# Editing a nanobody against an Hpt domain-containing protein

The target is an Hpt domain-containing protein from unclassified Sarcina: MGLTISEFYSRTGGNYQEVISHLADEKRVARFLKMFLSDPSFESLEEALEQGNVQEAFRAVHTLKGVCLNMGFSGLYKECNKVTEDLRSGNLEAGMQNMPALRQRYRSIVESIGQLDQV

The starting nanobody, numbered sequentially along its chain: EVQLLESGGGLVQPGGSLRLSCAASGRVTSIWIMAWFRQAPGKERELVSEIWRSGSTYYADSVKGRFTISRDNSKNTLYLQMNSLKPEDTAVYYCNALYIDDSGSGFYWGQGTLVTVSS

The two are predicted to dock like this:
Amino acid sequence: MGLTISEFYSRTGGNYQEVISHLADEKRVARFLKMFLSDPSFESLEEALEQGNVQEAFRAVHTLKGVCLNMGFSGLYKECNKVTEDLRSGNLEAGMQNMPALRQRYRSIVESIGQLDQV
Amino acid sequence: EVQLLESGGGLVQPGGSLRLSCAASGRVTSIWIMAWFRQAPGKERELVSEIWRSGSTYYADSVKGRFTISRDNSKNTLYLQMNSLKPEDTAVYYCNALYIDDSGSGFYWGQGTLVTVSS
Repeated sequence: MGLTISEFYSRTGGNYQEVISHLADEKRVARFLKMFLSDPSFESLEEALEQGNVQEAFRAVHTLKGVCLNMGFSGLYKECNKVTEDLRSGNLEAGMQNMPALRQRYRSIVESIGQLDQV
Repeated sequence: EVQLLESGGGLVQPGGSLRLSCAASGRVTSIWIMAWFRQAPGKERELVSEIWRSGSTYYADSVKGRFTISRDNSKNTLYLQMNSLKPEDTAVYYCNALYIDDSGSGFYWGQGTLVTVSS
């Protein structure tokens, strides 16, 4: 038995009512959750960090942060914000130091989205 | 602040075509989702189509196959090509964008453009 959207937010600690107020209805929330799996920002962040490309890493994590804010992924948002501020100041080393926590939160969200009910 | 300006509405006969445009201010790289909504007299506003920064699209069942959403990032403009128009498509059409950058994020709405399909 898969998760409903309400159960997803209850388990992940997000504010479902605030999210639905921004997105208009539950069907749009469902589409956004599924489309999050296709958002390239996390992959782009990883690639840019591997290449030492601070500008592209900043753009990627900055976008991911904004997505998390609007989707109510509070834990991932906080980790994205830390890396965003590190990279804004040009501190690649600090950004990379904060990546393990960001990866853990990201994978947790992706796994939970994968458990959504397909009804 | 982001501003959205719709154009292209008008009176058209059943079976006809119109192309709606929505010009967005602000940085195009910060526009994560753009969408068209419509509101017919006496009805609730409904999502017609959306296009994600990734290029992924969505169409409401009532317009699938007849409407095509696209964006021109070089012109910071969203388009809705509407073919095979029906009286049921009569509505005020609104442009909507999810804007994400490091100064904030949120949804923005245009003022609407009226489409009337009538013989």

All structures and effects on binding here come from a prediction model, so they are presumably reasonable guesses rather than measurements.

1. W32R replaces a CDR1 tryptophan that lies against target Phe32, Asp39 and Val67 and hydrogen-bonds to Asp39. The design is predicted to bind far worse, and the edit is dropped. No reliable placement on the target emerges. Arginine could in principle pair with the aspartate, but probably cannot replace a broad ring on this largely nonpolar patch.

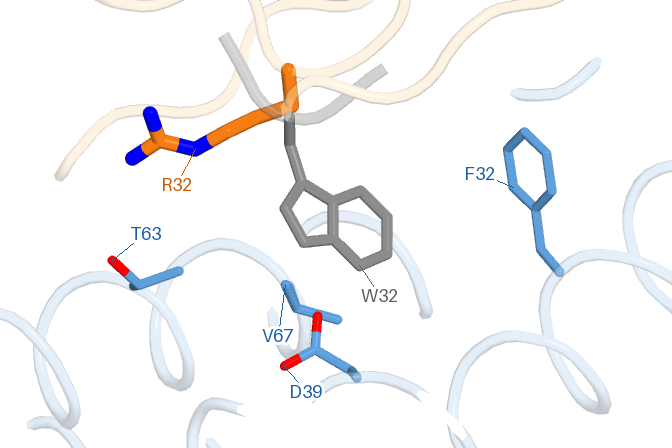
W32R beside target Phe32, Asp39, Thr63 and Val67, with the old side chain gray, the new one orange and target residues blue. Only one of the repeated predictions is pictured each time, with dashes for its possible hydrogen bonds; the text counts only contacts that most of the models share.

2. I33D changes the next CDR1 residue, an isoleucine touching target Phe32. The modelled interface deteriorates sharply, so the parent sequence stays. Again the nanobody has no convincing bound position. A carboxylate is costly to strip of water, which may make it a poor neighbor for the phenyl ring.

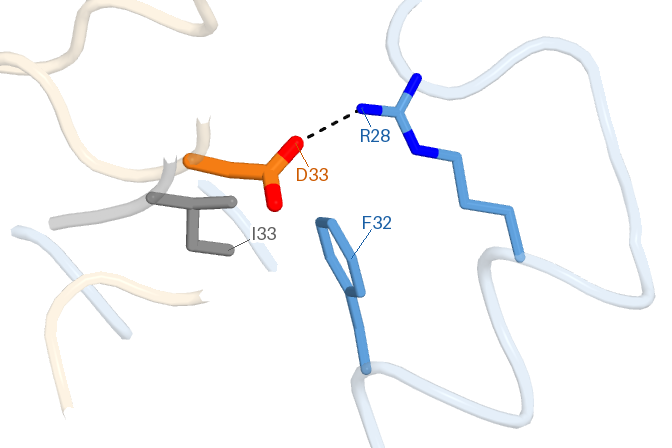
I33D with target Arg28 and Phe32.

3. T29F/W52F alters Thr29 in CDR1, which has no lasting contact, and Trp52 in CDR2, which rests on target Arg31, Phe32 and Met35. The modelled interaction gets stronger, and this becomes the parent sequence. Binder Phe29 reaches target Phe58, Arg59 and His62, while Phe52 keeps target Phe32 and Met35; binder Ile100 loses target Val67. The added CDR1 contact surface plausibly helps, though this design cannot separate the edits.

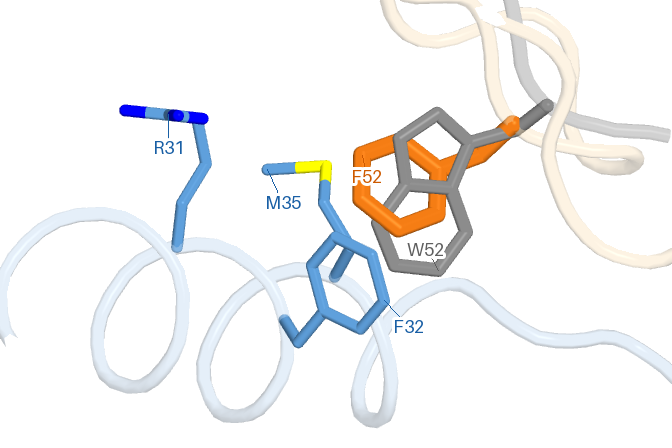
W52F with target Arg31, Phe32 and Met35.

4. S54N/S56N exchanges two CDR2 serines: Ser54 grazes target Ser38 and Pro40, and Ser56 touches target Met35. The design is predicted to bind better, and both edits are kept. Asn54 lightly meets target Met35 and Ser38, Asn56 stays on that methionine, and binder Trp32 now reaches it too. Closer enclosure of the methionine may explain the pair's effect.

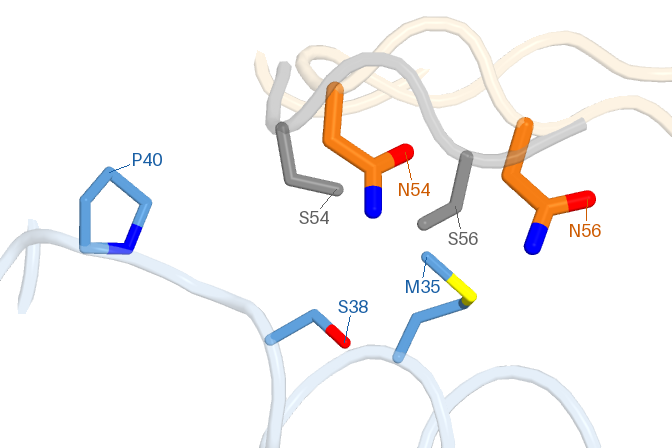
S54N/S56N with target Met35, Ser38 and Pro40.

5. Y99I replaces a CDR3 tyrosine that makes no consistent contact with the target. The modelled interface improves, and the edit is carried forward. Ile99 also stays clear of the target, although binder Trp32 gains target Phe36. Direct contacts do not explain the result; an effect on loop shape is possible.

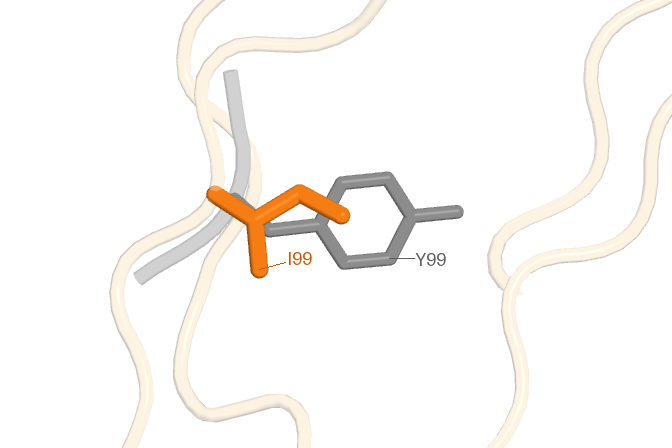
Y99I, with no target residue close enough to be drawn.

6. S105N/F107P edits CDR3, where Ser105 touches target Gly66 and hydrogen-bonds to Asn70, and Phe107 sits against target His22, Leu23 and Phe32. The modelled interaction gets weaker, and neither edit is kept. Asn105 has no stable partner, and Pro107 retains only target His22. CDR1 contacts shift as well. Losing the serine's hydrogen bond, the aromatic packing or both could be responsible.

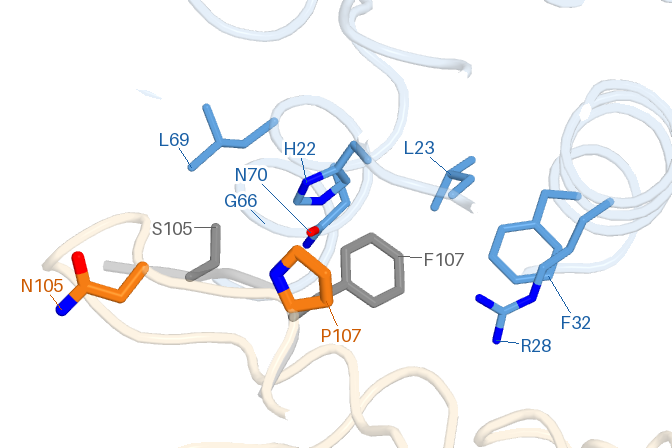
S105N/F107P with target His22, Leu23, Arg28, Phe32, Gly66, Leu69 and Asn70.

7. D102E lengthens a CDR3 aspartate that only brushes target His62 and Arg88. Predicted binding is about the same, so the parent sequence stands. Glu102 makes a backbone hydrogen bond with target His62, but the length of this acidic side chain seems to matter little.

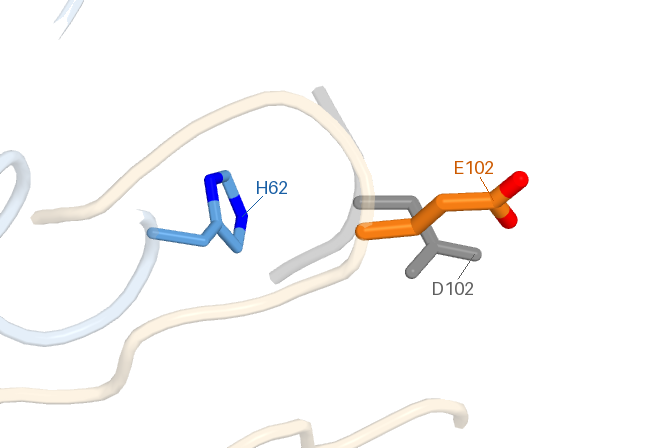
D102E with target His62.

8. I33N returns to the isoleucine lying against target Phe32. This design is predicted to bind better and becomes the parent sequence. Asn33 preserves that contact and adds a hydrogen bond to target Arg28. Asparagine is about the size of the aspartate in design 2, which suggests that the site welcomes a neutral polar group but not a negative charge.

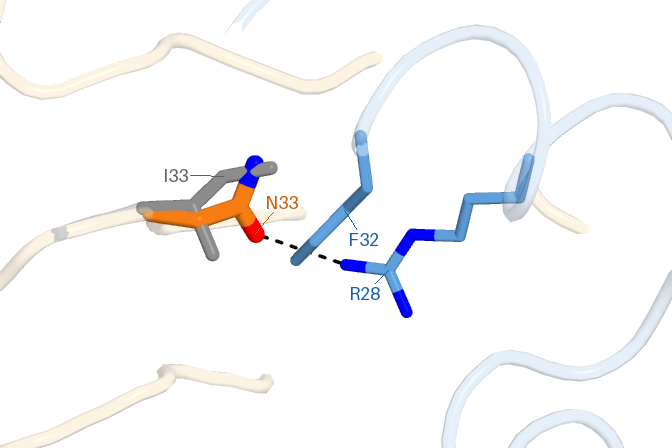
I33N with target Arg28 and Phe32.

9. S103T adds a methyl group to a CDR3 serine with no regular target partner. The modelled interface is essentially unchanged, and the edit is left behind. Thr103 just skims target Lys65, probably too lightly to matter.

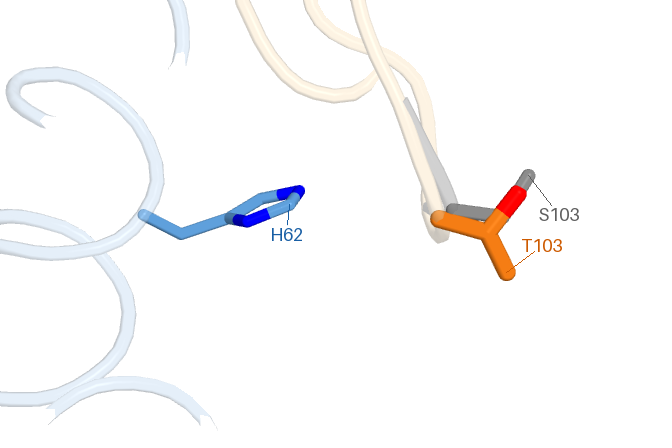
S103T with target His62.

10. S30L enlarges a CDR1 serine that is in marginal contact with target Thr63. The modelled interaction gets stronger, and the edit joins the parent sequence. Leu30 settles against that threonine, whose methyl group offers a nonpolar surface. In CDR2, binder Arg53 gains target Pro40, and Asn54 hydrogen-bonds to target Ser38. The leucine may fill a gap and help seat the neighboring loop.

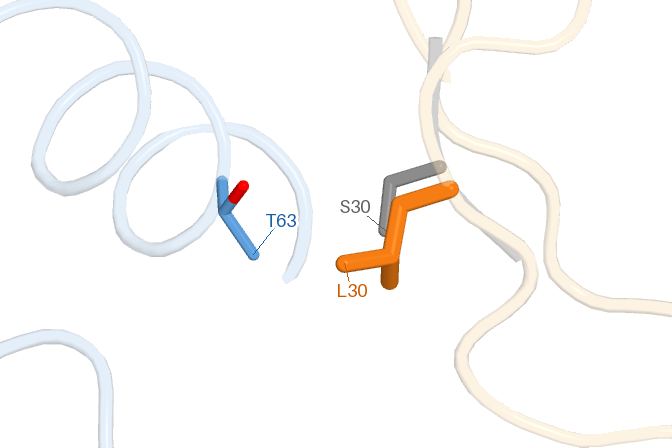
S30L with target Thr63.

11. N54P/F107K replaces Asn54, hydrogen-bonded to target Ser38, and Phe107, which contacts target His22, Leu23, Phe32 and Asn70. The modelled interface deteriorates greatly, and both edits are discarded. Pro54 has no lasting contact, while Lys107 keeps only target His22, hydrogen-bonding to its backbone. Binder Trp32 also loses target Phe36, and Arg53 loses target Pro40. Lysine probably covers the nonpolar patch poorly, but the proline may share the blame.

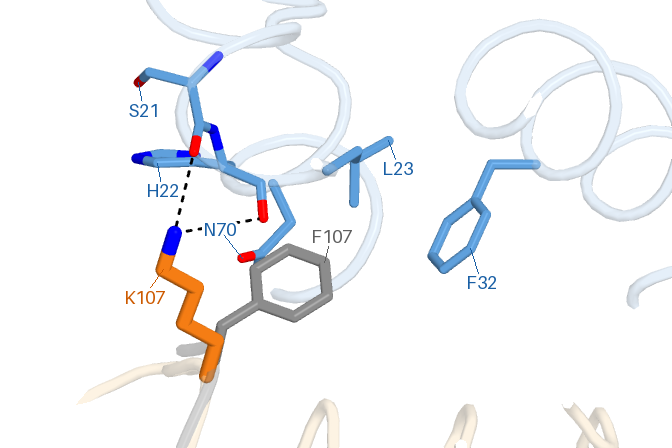
F107K with target Ser21, His22, Leu23, Phe32 and Asn70.

12. I100Q changes a CDR3 isoleucine that lightly touches target His62, Thr63 and Gly66. The design is predicted to bind much worse, so Ile100 stays. Gln100 meets target Thr63 and hydrogen-bonds to the backbone of His62, but binder Asp101 loses its backbone hydrogen bond to that histidine. The new bond may come at the expense of the loop's fit.

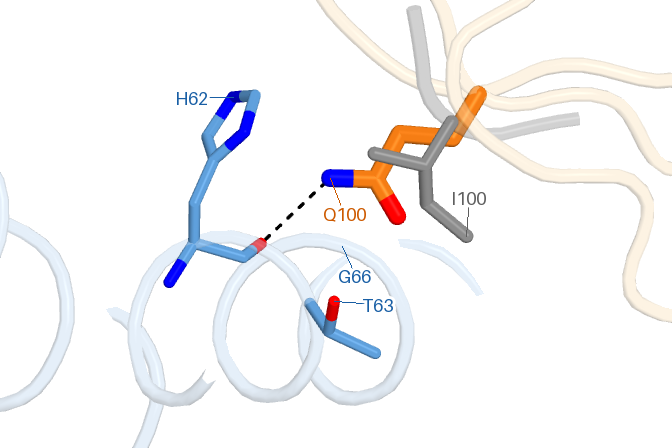
I100Q with target His62, Thr63 and Gly66.

13. F52I swaps out the CDR2 ring now lying across target Arg31, Phe32 and Met35. The modelled interaction gets far weaker, and the parent sequence is retained. Ile52 reaches only the methionine, and binder Asn33 and Leu47 lose their hold on target Arg28. A short, branched side chain apparently cannot span the surface that a flat ring covers.

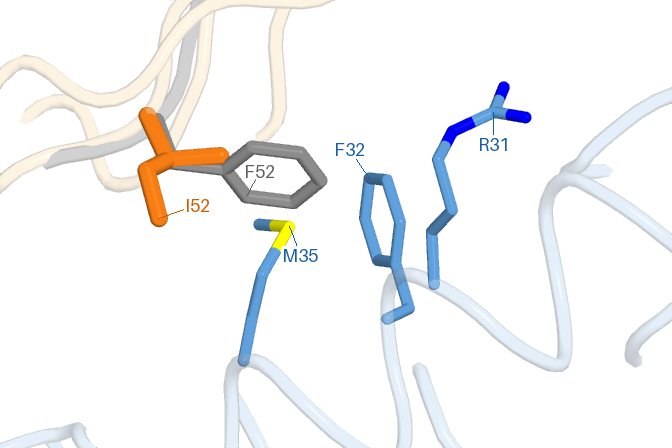
F52I with target Arg31, Phe32 and Met35.

14. E50Y replaces the CDR2 glutamate that forms salt bridges with target Arg28 and Arg31. The modelled interface deteriorates severely, and the edit is rejected. Tyr50 merely grazes target Arg31, and the hydrogen bond from binder Asn33 to target Arg28 disappears. The two arginines likely need a negative partner here, which tyrosine does not supply.

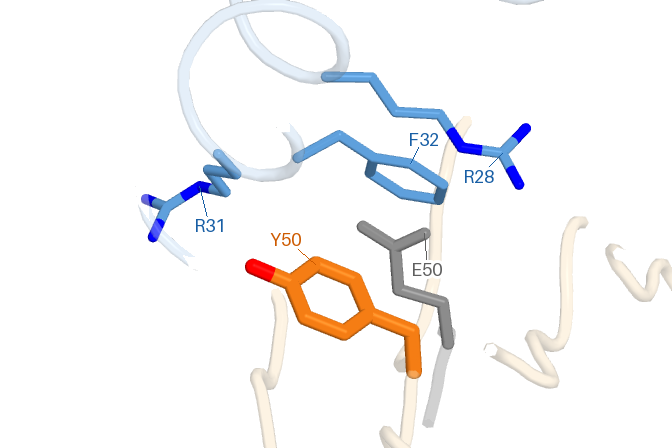
E50Y with target Arg28, Arg31 and Phe32.

15. F29Y/Y58K alters Phe29, currently against target Arg59, and Tyr58 in CDR2, against target Arg31. The design is predicted to bind about as well as the parent sequence and is not adopted. Tyr29 touches target Phe58 and His62, while Lys58 stays on target Arg31 despite their like charges. Both positions may be tolerant, or the edits may offset each other.

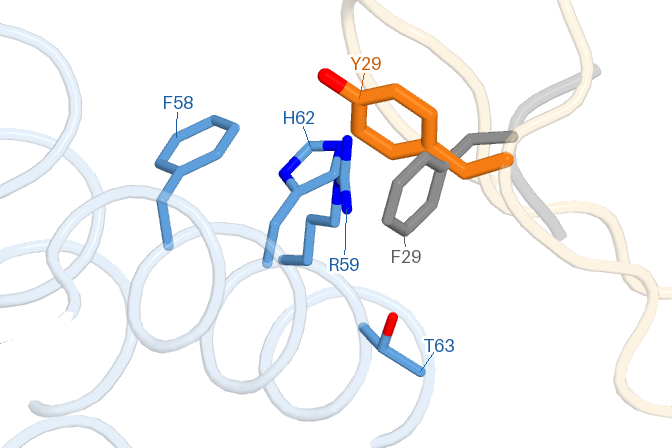
F29Y with target Phe58, Arg59, His62 and Thr63.

16. F52W restores the original tryptophan where Phe52 contacts target Arg31, Phe32 and Met35. The modelled interaction holds level, so Phe52 remains. Trp52 touches the same residues, suggesting that either ring serves. This also hints that T29F drove the gain in design 3, although the surrounding sequence has since changed.

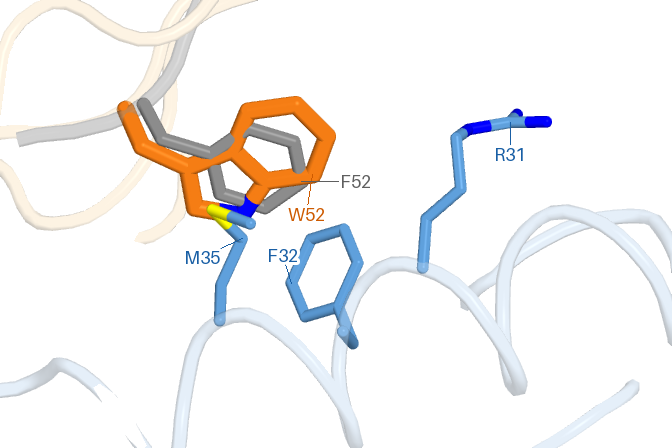
F52W with target Arg31, Phe32 and Met35.

17. F52M/F107Y edits two phenylalanines: Phe52, on target Arg31, Phe32 and Met35, and Phe107, on target His22, Leu23, Phe32 and Asn70. The design is predicted to bind far worse and is set aside. Met52 loses target Arg31, Tyr107 loses target Phe32, and binder Asn33 and Leu47 let go of target Arg28. The resemblance to design 13 points to the missing ring at position 52, but the new hydroxyl could also contribute.

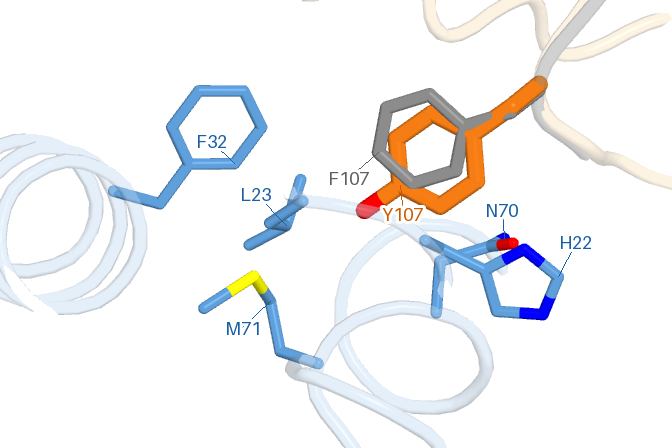
F107Y with target His22, Leu23, Phe32, Asn70 and Met71.

18. I100F puts a ring in place of the isoleucine skimming target His62, Thr63 and Gly66. The modelled interaction gets much weaker, and the edit is dropped. Phe100 presses against target Thr63, Gly66 and Val67, but binder Ser105 no longer rests on that glycine, Leu47 loses target Arg28, and Arg53 loses its hydrogen bond to target Ser41. The extra bulk may shift the whole nanobody.

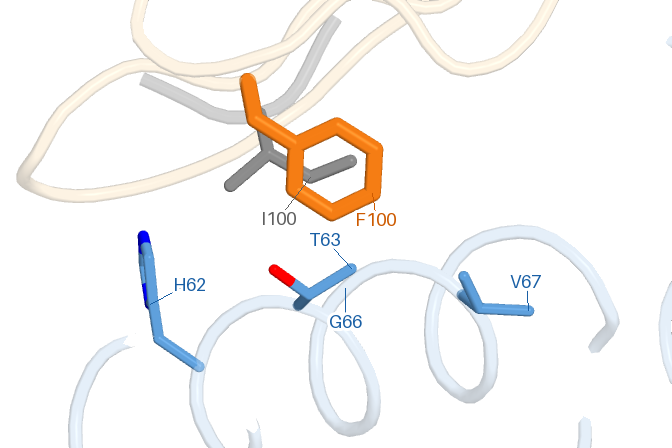
I100F with target His62, Thr63, Gly66 and Val67.

19. N54D introduces a charge where Asn54 hydrogen-bonds to target Ser38. Predicted binding hardly changes, and the parent sequence stays. Asp54 touches target Met35 instead, while binder Asn56 loses that contact. The bond to the serine therefore seems dispensable.

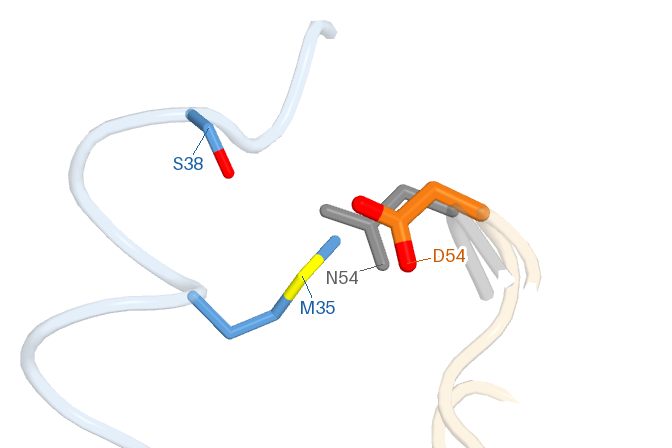
N54D with target Met35 and Ser38.

The best overall is design 10, which carries T29F/S30L/I33N/W52F/S54N/S56N/Y99I. Its interface is modelled with confidence, and it is predicted to bind far better than the starting nanobody.

Its sequence is: EVQLLESGGGLVQPGGSLRLSCAASGRVFLIWNMAWFRQAPGKERELVSEIFRNGNTYYADSVKGRFTISRDNSKNTLYLQMNSLKPEDTAVYYCNALIIDDSGSGFYWGQGTLVTVSS

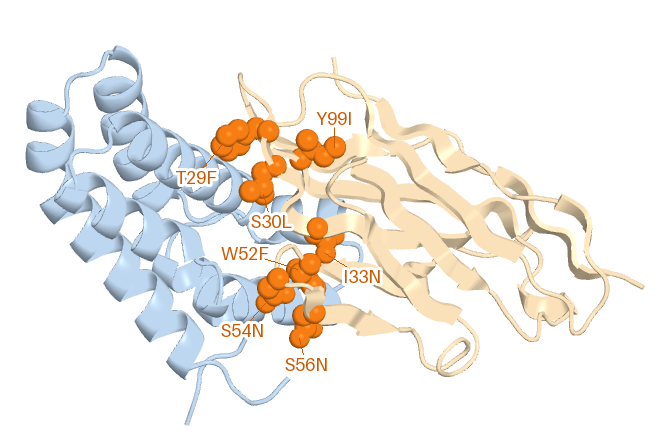
The final complex, with the target pale blue, the binder pale orange and side chains that differ from the start as orange spheres.

Against this target, the predictions favor aromatic side chains gathered around target Phe32. Binder Trp32 covers it along with target Met35, Phe36 and Val67, and hydrogen-bonds to target Asp39. Binder position 52 suits phenylalanine or tryptophan. Phe107 extends the cover to target His22 and Leu23, although it is only ever edited alongside another position. Beside this core, the predictions favor acidic Glu50 facing target Arg28 and Arg31, with neutral Asn33 as a further partner for target Arg28. They also favor leucine at binder position 30, isoleucine at 99 and 100, and probably a ring at 29. Conservative edits at 54, 102 and 103 make little difference.

The predictions argue against arginine at binder position 32, aspartate at 33, removing the ring at 52 or the acid at 50, and a longer polar or bulky aromatic side chain at 100, where new local contacts come with losses elsewhere in the interface.